Mutational analysis of a nanobody designed against FliT

The target was the protein FliT from Andreprevotia, with the sequence: MAVPDVSIIVQAMHALAARFNEAVSRGDWQAVFDAMPQWQVLQGQLRDIDWQAMAPAQRDALAQSLRNLQTLVDGLAEHAEAWRPELAALLQGSTTSSKLQQAYR

The starting nanobody, numbered sequentially along its chain, was: QVQLQESGGGLVQAGGSLRLSCAASGYTVRDAYNGWYRQAPGKEREFVAAIFFDDYTDYADSVKGRFTISRDNAKNTVYLQMNSLKPEDTAVYYCAAILLSGNGGTYWGQGTQVTVSS

Predicted complex (target, then binder):
């Protein structure tokens, strides 16, 4: 089976989230802001995940990747609220949470 | 139409080096996320390295310090320099792209075999 297209988008978003967490740990919110256009483009390409077409192991692995991503995003958004609330909103988009809900409904 | 073609794979002794190339057509590598993934027999495809269009690079922990991703915009080609190769690096290596402009989309190459003997 071909690897679903959404999985590499999620991987790229995870890499950006890790990059953002590292920047925030050194106080560099400007680096997060400067890379936000890439986040927004990837978020916009994240499409409905066809969970039913996946083998259980593939489904579980992608869901774990999305949970890991959500954890990073929640931590970032919590700190971003203190600095720039609009940045927190951009980071949190409902896409990751709704995809997780679809996986186990 | 978008095509990605890998080359540079082969058989190499442990400790050796290889450089993989991913020649792209139908899009400009500068305007995309470009990455390398690999799949060993009986294993799931795993992430290796990526370069974002702002030149930020990301690597799997297992290859950090040994592998380097780069691109040559004039040749529209993405590279993976692999040094200090280990038998565990044996896999089919695929390049991938996420187009970050236009209608977007994700694309894969056909893969190139890398075999590292002990």
């Amino acid at each position: 089976m071909a690897v679903p297209d959404v999985s590499i988008i999620v991987q790229a978003m995870h890499a950006l989230a890790a990059r953002f967490n590292e920047a925030v740990s050194r106080g560099d919110w400007q680096a997060v802001f400067d890379a936000m256009p890439q986040w927004q483009v990837l978020q916009g390409q994240l499409r409905d995940i066809d969970w039913q077409a996946m083998a259980p192991a593939q489904r579980d692995a992608l869901a774990q990747s999305l949970r890991n991503l959500q954890t990073l995003v929640d931590g970032l958004a919590e700190h971003a609220e203190a600095w720039r609330p609009e940045l927190a909103a951009l980071l949190q988009g409902s896409t990751t949470s709704s995809k997780l809900q679809q996986a186990y409904r | 139409q978008v095509q990605l073609q890998e080359s540079g794979g082969g058989l190499v002794q442990a400790g050796g080096s290889l450089r993989l190339s991913c020649a792209a057509s139908g899009y400009t590598v500068r305007d995309a996320y470009n990455g390398w993934y690999r799949q060993a027999p009986g294993k799931e495809r795993e992430f290796v390295a990526a370069i974002f269009f702002d030149d930020y690079t990301d690597y799997a922990d297992s290859v950090k310090g040994r592998f380097t991703i780069s691109r040559d915009n004039a040749k529209n080609t993405v590279y993976l320099q692999m040094n200090s190769l280990k038998p565990e690096d044996t896999a089919v290596y695929y390049c991938a792209a996420i187009l970050l402009s236009g209608n977007g989309g994700t694309y894969w190459g056909q893969g190139t075999q890398v075999t590292v003997s002990s």

All structures and binding effects described here were computed, and only experiments could confirm them.

The first candidate carried Y33T+Y56H+L99I. In the starting binder, Y33 of CDR1 rested on target A12, Y56 of CDR2 lay against target R19, and the backbone of L99 in CDR3 hydrogen-bonded to target Q45. By the model, this candidate was far less likely to bind. It could not be placed reliably on FliT, so the contacts offered no explanation.

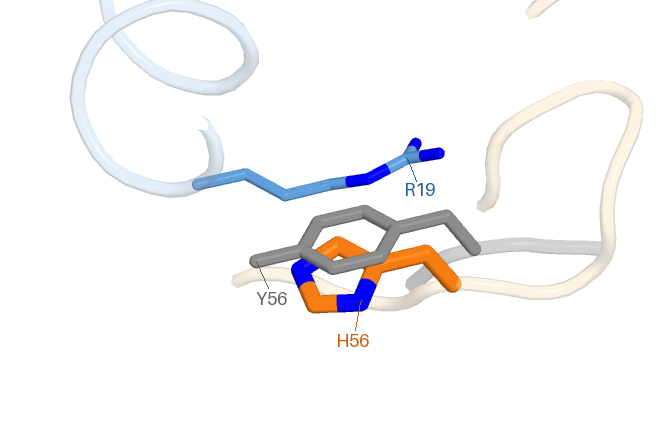
Y56H beside target R19, with the old side chain in gray, the new one in orange and target residues in blue. The close-ups each come from a single predicted structure, whose polar contacts are dashed; some don't hold up in repeat predictions, and the text doesn't count them.

F53I+L100D changed a CDR2 residue that touched target Q38 and a CDR3 residue that covered target V41 and L42. The predicted likelihood of binding was about the same, and the starting design was retained. I53 still met Q38 and added a backbone hydrogen bond to it, while D100 reached only V41. That new bond may have offset the losses, which included the bond from binder D54 to Q38.

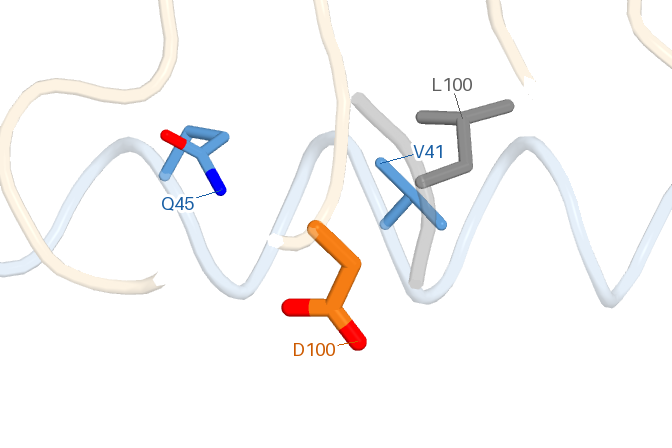
L100D near target V41 and Q45, with the old binder laid onto the new pose.

Y33F+F53L altered the binder rings lying against target A12 and Q38, respectively. The model judged the result less likely to bind. F33 made no lasting contact, L53 only grazed Q38, and binder D54 lost its hydrogen bond to Q38. Loosening at both sites probably contributed.

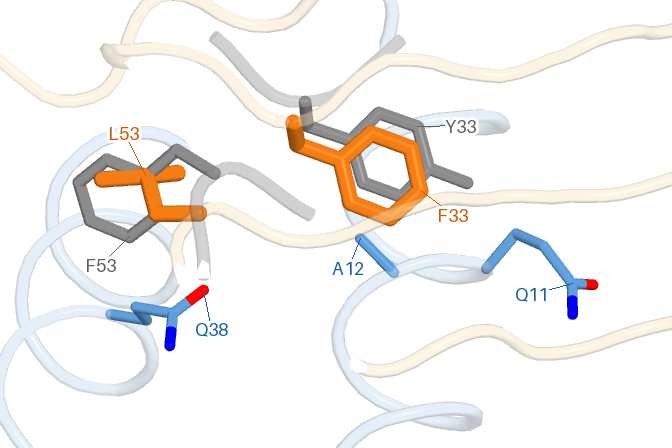
Y33F+F53L with target Q11, A12 and Q38.

Y33F+G105T again removed the hydroxyl from the ring on target A12, and replaced a CDR3 glycine whose backbone bonded to target Q45. Binding became far less likely in the model, which found no dependable arrangement of the complex. Branched threonine may have strained the loop, although its effect could not be separated from that of Y33F.

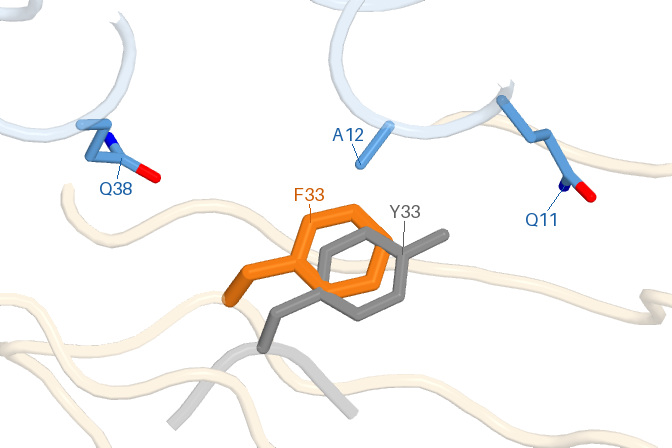
Y33F with target Q11, A12 and Q38.

The next candidate was F53W+D54G+G105P. Binder F53 had touched target Q38, D54 had formed a salt bridge with target R19 and a hydrogen bond with Q38, and G105 had bonded to target Q45. This combination was predicted to be far less likely to bind, and its position on FliT was unresolved. Added bulk, lost charge and a stiffened backbone were all possible causes.

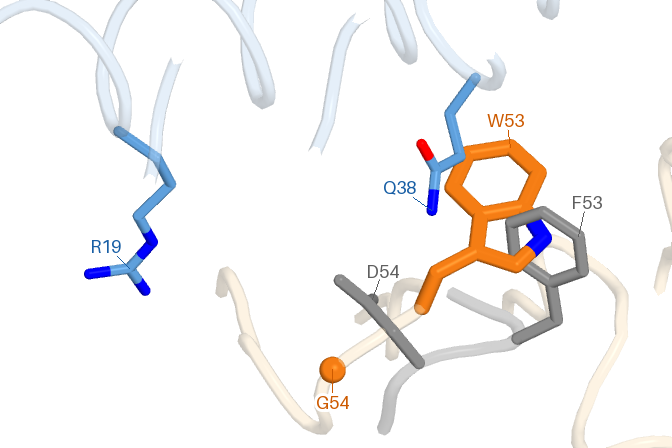
F53W+D54G beside target R19 and Q38.

F52L+F53P replaced adjacent aromatic residues in CDR2. F52 had spanned target A12, A15, L16 and Q38, and F53 had also met Q38. By the model, the candidate was more likely to bind, and it became the best design so far. L52 lay on A15, L16 and R19, while P53 hardly reached Q38. Binder D54, Y56 and L100 gained packing against target R19, A18 and Q38, respectively, although the hydrogen bonds from D54 to Q38 and from L99 to target Q45 disappeared. A more compact, rigid loop may have let its neighbors settle against the target helices.

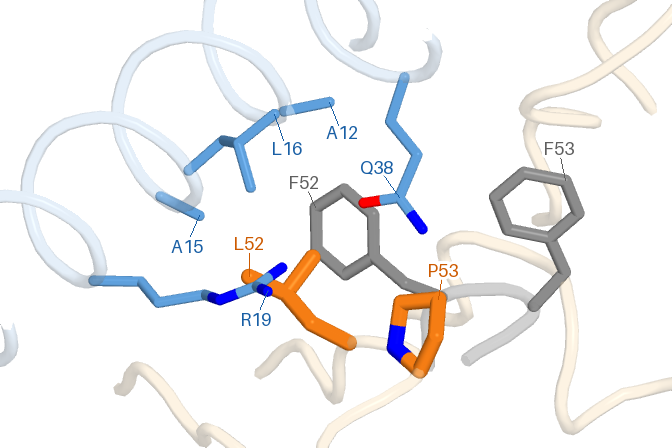
F52L+F53P among target A12, A15, L16, R19 and Q38.

Y56M+D58M+T106Y was built on this new design. Binder Y56 had covered target A18, R19 and E22, D58 in CDR2 had brushed target Q11 and A15, and T106 in CDR3 had sat on target D5 and I8. The model rated the candidate far less likely to bind. M56 retained only R19, M58 met A15, and Y106 lay on target V6, I8 and I9. Framework F47 lost its packing on Q11 and framework W108 its bond to D5, suggesting that the binder had shifted as well as giving up a broad aromatic contact.

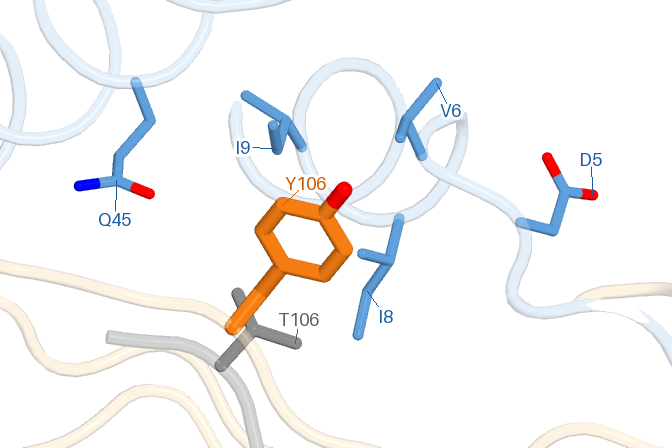
T106Y with target D5, V6, I8, I9 and Q45.

In L52V+Y56F, the leucine on target A15, L16 and R19 was shortened, and the ring on target A18, R19 and E22 lost its hydroxyl. The pair made binding more likely, by the model, and both mutations were carried forward. V52 touched only L16, whereas F56 kept all three partners. The backbone of binder P53 now hydrogen-bonded to R19 while the D54 salt bridge was lost, and binder Y33 reached target Q11. The smaller valine may have given R19 room to approach the loop, but neither mutation was tested alone.

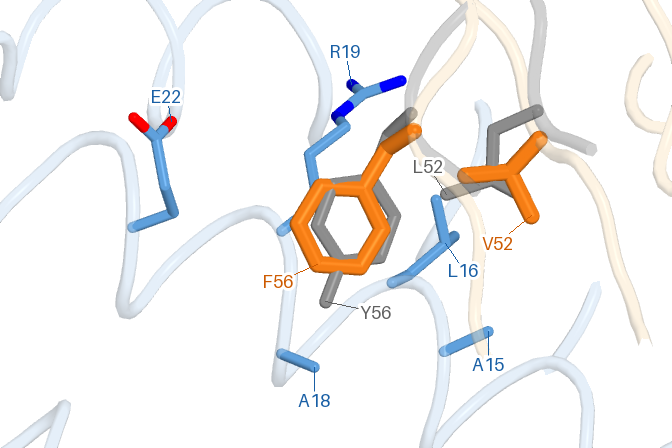
L52V+Y56F with target A15, L16, A18, R19 and E22.

Y33F+V52L+I98L followed. Binder Y33 then rested on target I8, Q11 and A12, V52 on target L16, and I98 of CDR3 on target I8, I9 and L42. This candidate was computed to be less likely to bind. F33 and L98 kept the same partners, while L52 spread back onto target A15 and R19. R19 returned to binder D54 and left the P53 backbone, consistent with the idea that the size of residue 52 influenced where the arginine lay.

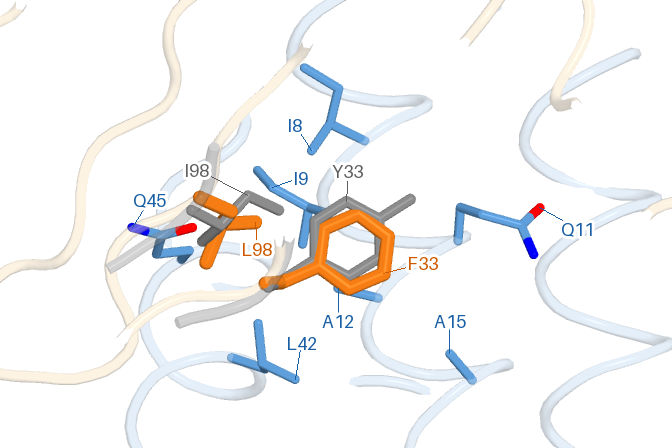
Y33F+I98L with target I8, I9, Q11, A12 and L42.

P53R+G105N changed two binder residues whose backbones formed hydrogen bonds, to target R19 and Q45 respectively. The modelled likelihood of binding fell. R53 barely reached R19 or target Q38, and N105 had no consistent partner, although binder G104 took over the Q45 bond and the D54 salt bridge returned. Losing proline's constraint while placing a positive charge near R19 may have been unfavorable.

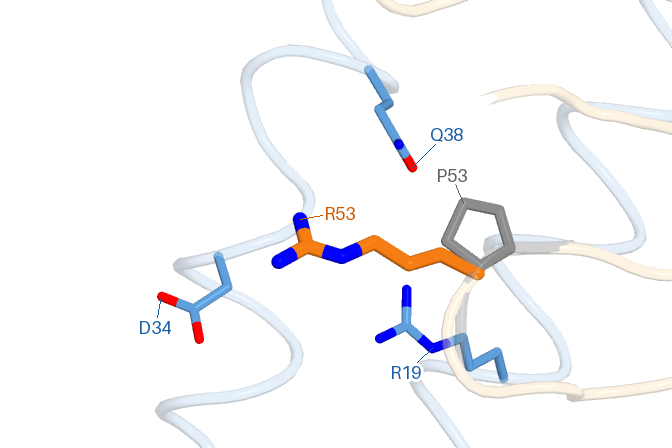
P53R near target R19, D34 and Q38.

P53W+D54N+L99G replaced the proline bonded to target R19, an aspartate just touching R19, and a leucine skimming target V41 and Q45. According to the model, the candidate was far less likely to bind. No trustworthy complex emerged. The same had happened with the earlier tryptophan at position 53, hinting at crowding, but both candidates also lacked D54.

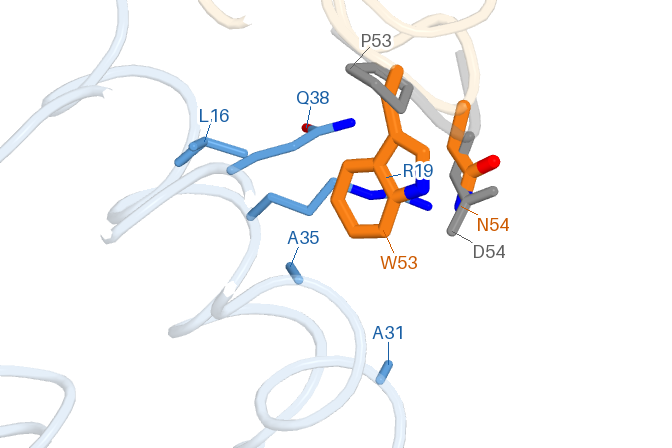
P53W+D54N with target L16, R19, A31, A35 and Q38.

A96V+G105S enlarged two CDR3 residues, an alanine marginally in contact with target I8 and the glycine bonded to target Q45. The candidate was about as likely to bind, by the model, and was not adopted. V96 remained marginal and S105 made no stable contact, but the backbone of binder N103 bonded to Q45 instead. The loop apparently had several ways to meet this glutamine.

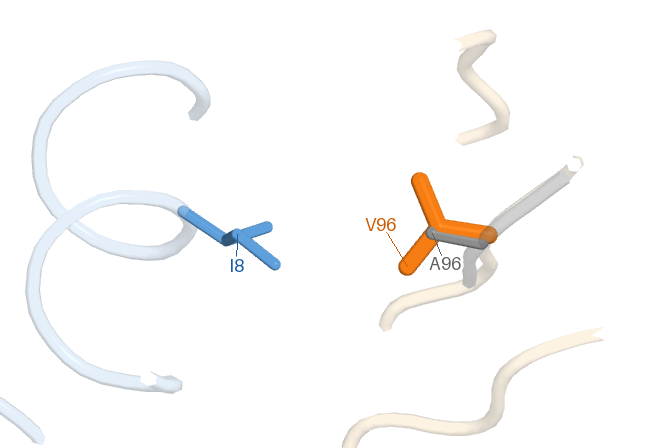
A96V beside target I8.

F56L+D58E exchanged the ring over target A18, R19 and E22 and lengthened the aspartate that by then hydrogen-bonded to target Q11. The model made this candidate far less likely to bind. E58 preserved the bond and added contact with target A15, but L56 fell short of E22. A flat ring may cover this stretch of helix better than a branched chain, although one lost contact hardly explained so large a change.

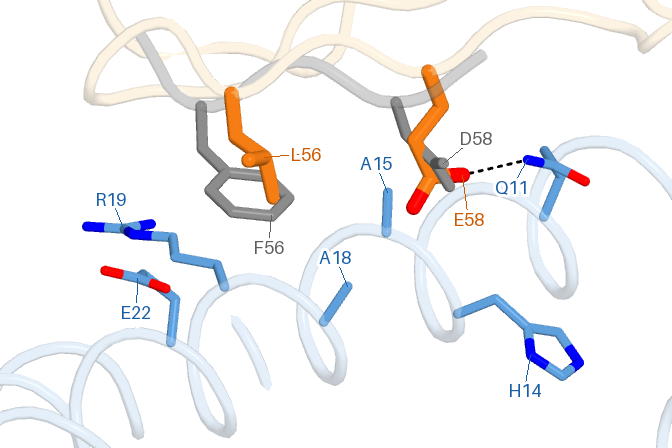
F56L+D58E with target Q11, A15, A18, R19 and E22.

I98P+L100P placed two prolines in CDR3, where I98 had engaged target I8, I9 and L42, and L100 had engaged target Q38 and L42. Predicted binding was far less likely. P98 held only L42 and P100 only target V41, while binder P53 and D58 lost their hydrogen bonds to target R19 and Q11. The prolines probably removed hydrophobic reach and distorted the loop together.

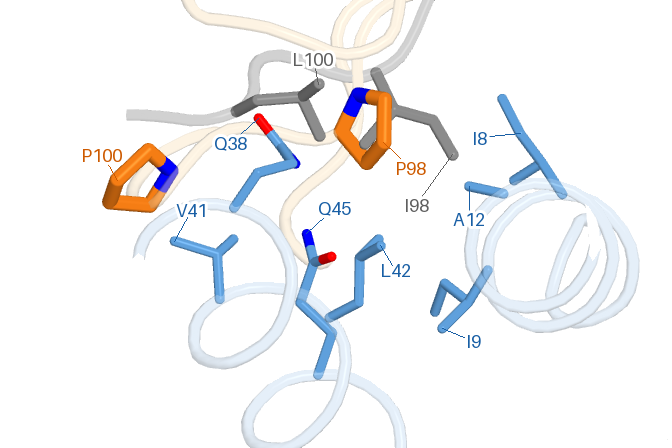
I98P+L100P with target I8, I9, Q38, V41 and L42.

A96G+L99N+T106P also lay wholly within CDR3. A96 had grazed target I8, L99 had grazed target V41 and Q45, and T106 had rested on I8. The model found this candidate more likely to bind, so it became the best design so far. G96 and N99 remained peripheral, but P106 lay across target D5, I8 and I9, and binder P53 gained contact with target Q38. Proline's compact ring plausibly suited the isoleucine patch and steadied the loop, though the other two mutations may also have contributed.

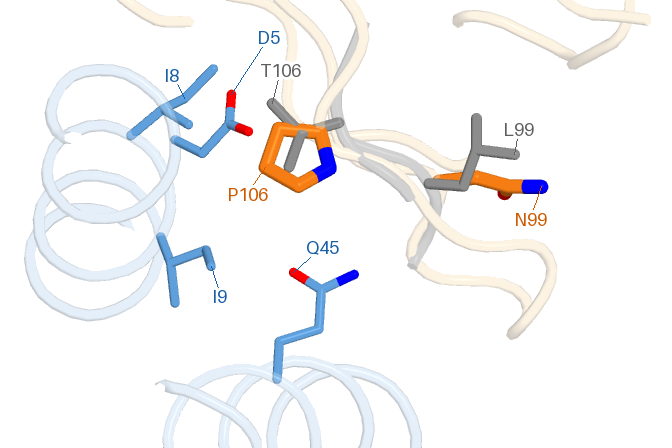
L99N+T106P with target D5, I8, I9 and Q45.

A97M+L100M introduced methionine at a CDR3 position scarcely touching target I8 and at the leucine on target Q38 and L42. By the model, the candidate was less likely to bind. M97 stayed marginal, M100 kept both partners and added target L16, and binder D54 regained its salt bridge with target R19. These contacts did not explain the decline.

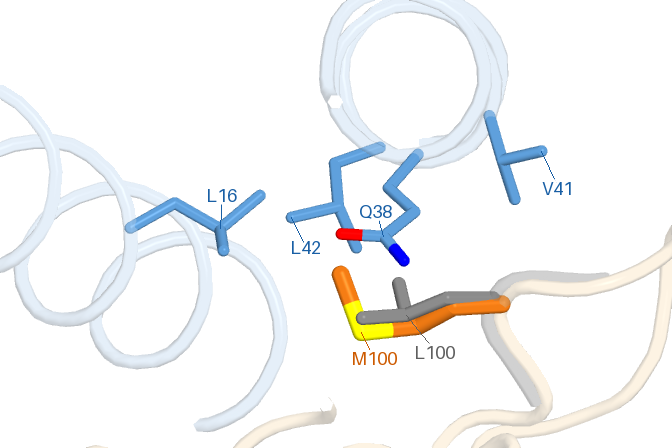
L100M with target L16, Q38, V41 and L42.

In Y33L+L100S+G105T, the binder's original residues had covered target I8, Q11, A12 and A15 (Y33), met target Q38 and L42 (L100), and brushed target Q45 (G105). The result was far less likely to bind in the model. L33 touched only A12 and target L16, S100 lost L42, and T105 still only brushed Q45. Binder P53 lost both its partners, while framework E44 met target Q58, outside the usual site. Shrinking two large side chains may have let the binder tilt.

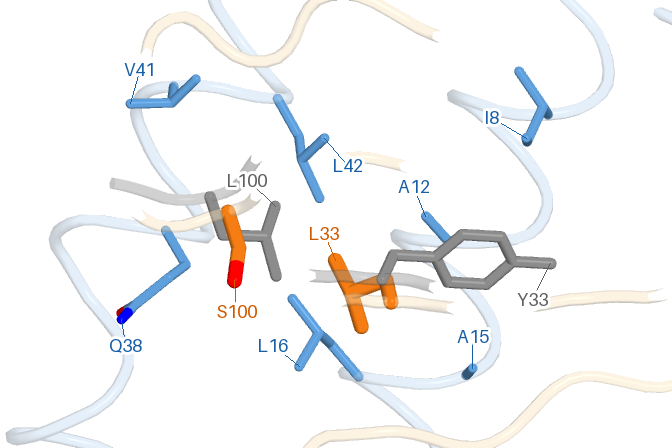
Y33L+L100S with target I8, A12, A15, L16, Q38 and L42.

F56I+G104D+G105N replaced the ring on target A18, R19 and E22 and two CDR3 glycines lying loosely by target Q45. The model judged binding far less likely. D104 formed a backbone hydrogen bond to Q45, but I56 kept only R19, and binder P53 and D58 lost their bonds to R19 and target Q11. As with leucine and methionine, an aliphatic residue at position 56 covered less of the helix, which probably contributed.

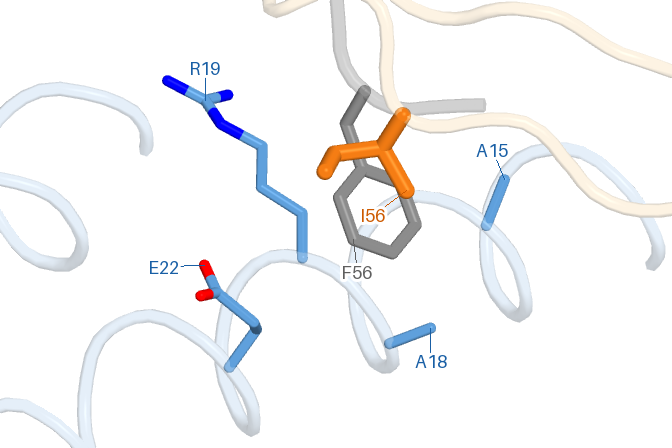
F56I beside target A15, A18, R19 and E22.

P53G+F56Y+L100Y changed the proline engaging target R19 and Q38, the ring on target A18, R19 and E22, and the leucine on Q38 and target L42. This candidate was predicted to be far less likely to bind. G53 made no sustained contact, Y56 traded E22 for target A15, and Y100 kept leucine's partners. Binder V52 left target L16, and D58 lost its bond to target Q11. Since tyrosine had served at position 56 earlier, a more flexible CDR2 or added bulk at position 100 seemed likelier causes.

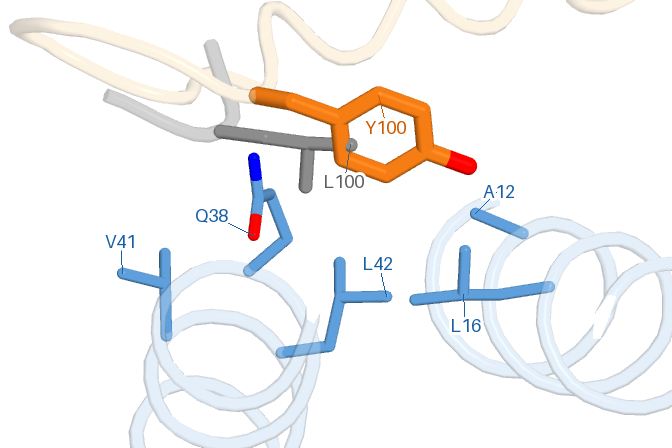
L100Y with target A12, L16, Q38, V41 and L42.

The best design overall differed from the start by F52V+F53P+Y56F+A96G+L99N+T106P. By the model it was far more likely to bind than the starting nanobody, and its interface was predicted with confidence. Its sequence was: QVQLQESGGGLVQAGGSLRLSCAASGYTVRDAYNGWYRQAPGKEREFVAAIVPDDFTDYADSVKGRFTISRDNAKNTVYLQMNSLKPEDTAVYYCGAINLSGNGGPYWGQGTQVTVSS

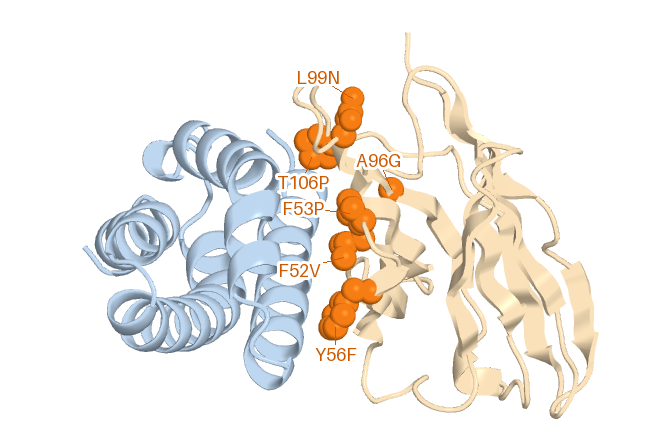
The whole final complex, with the target in pale blue, the binder in pale orange and side chains differing from the start as orange spheres.

Taken together, the predictions favored close hydrophobic packing on FliT's helices. Around target I8, I9 and L42, this came from branched I98 and L100 and compact P106 in CDR3, with framework Y37 and W108 also covering I8. Binder Y33 spanned target I8, Q11, A12 and A15, and every candidate that replaced it fared worse, although it was never mutated alone. In CDR2, the model favored a small hydrophobic residue at 52 against target L16, proline at 53 beside target R19 and Q38, and an aromatic ring at 56 across target A18, R19 and E22. Target Q11 was held by framework F47 and a hydrogen bond from D58, and target D5 by a hydrogen bond from W108.

The predictions weighed against combinations containing a non-aromatic residue at binder position 56, tryptophan, arginine or glycine at 53, prolines at 98 and 100, or tyrosine at 106. Bonds to target Q45 appeared dispensable, and restoring the D54 salt bridge to target R19 never accompanied an improvement. What the model favored was a snug fit of rings and compact hydrophobic side chains against the helices, with a few well-placed hydrogen bonds.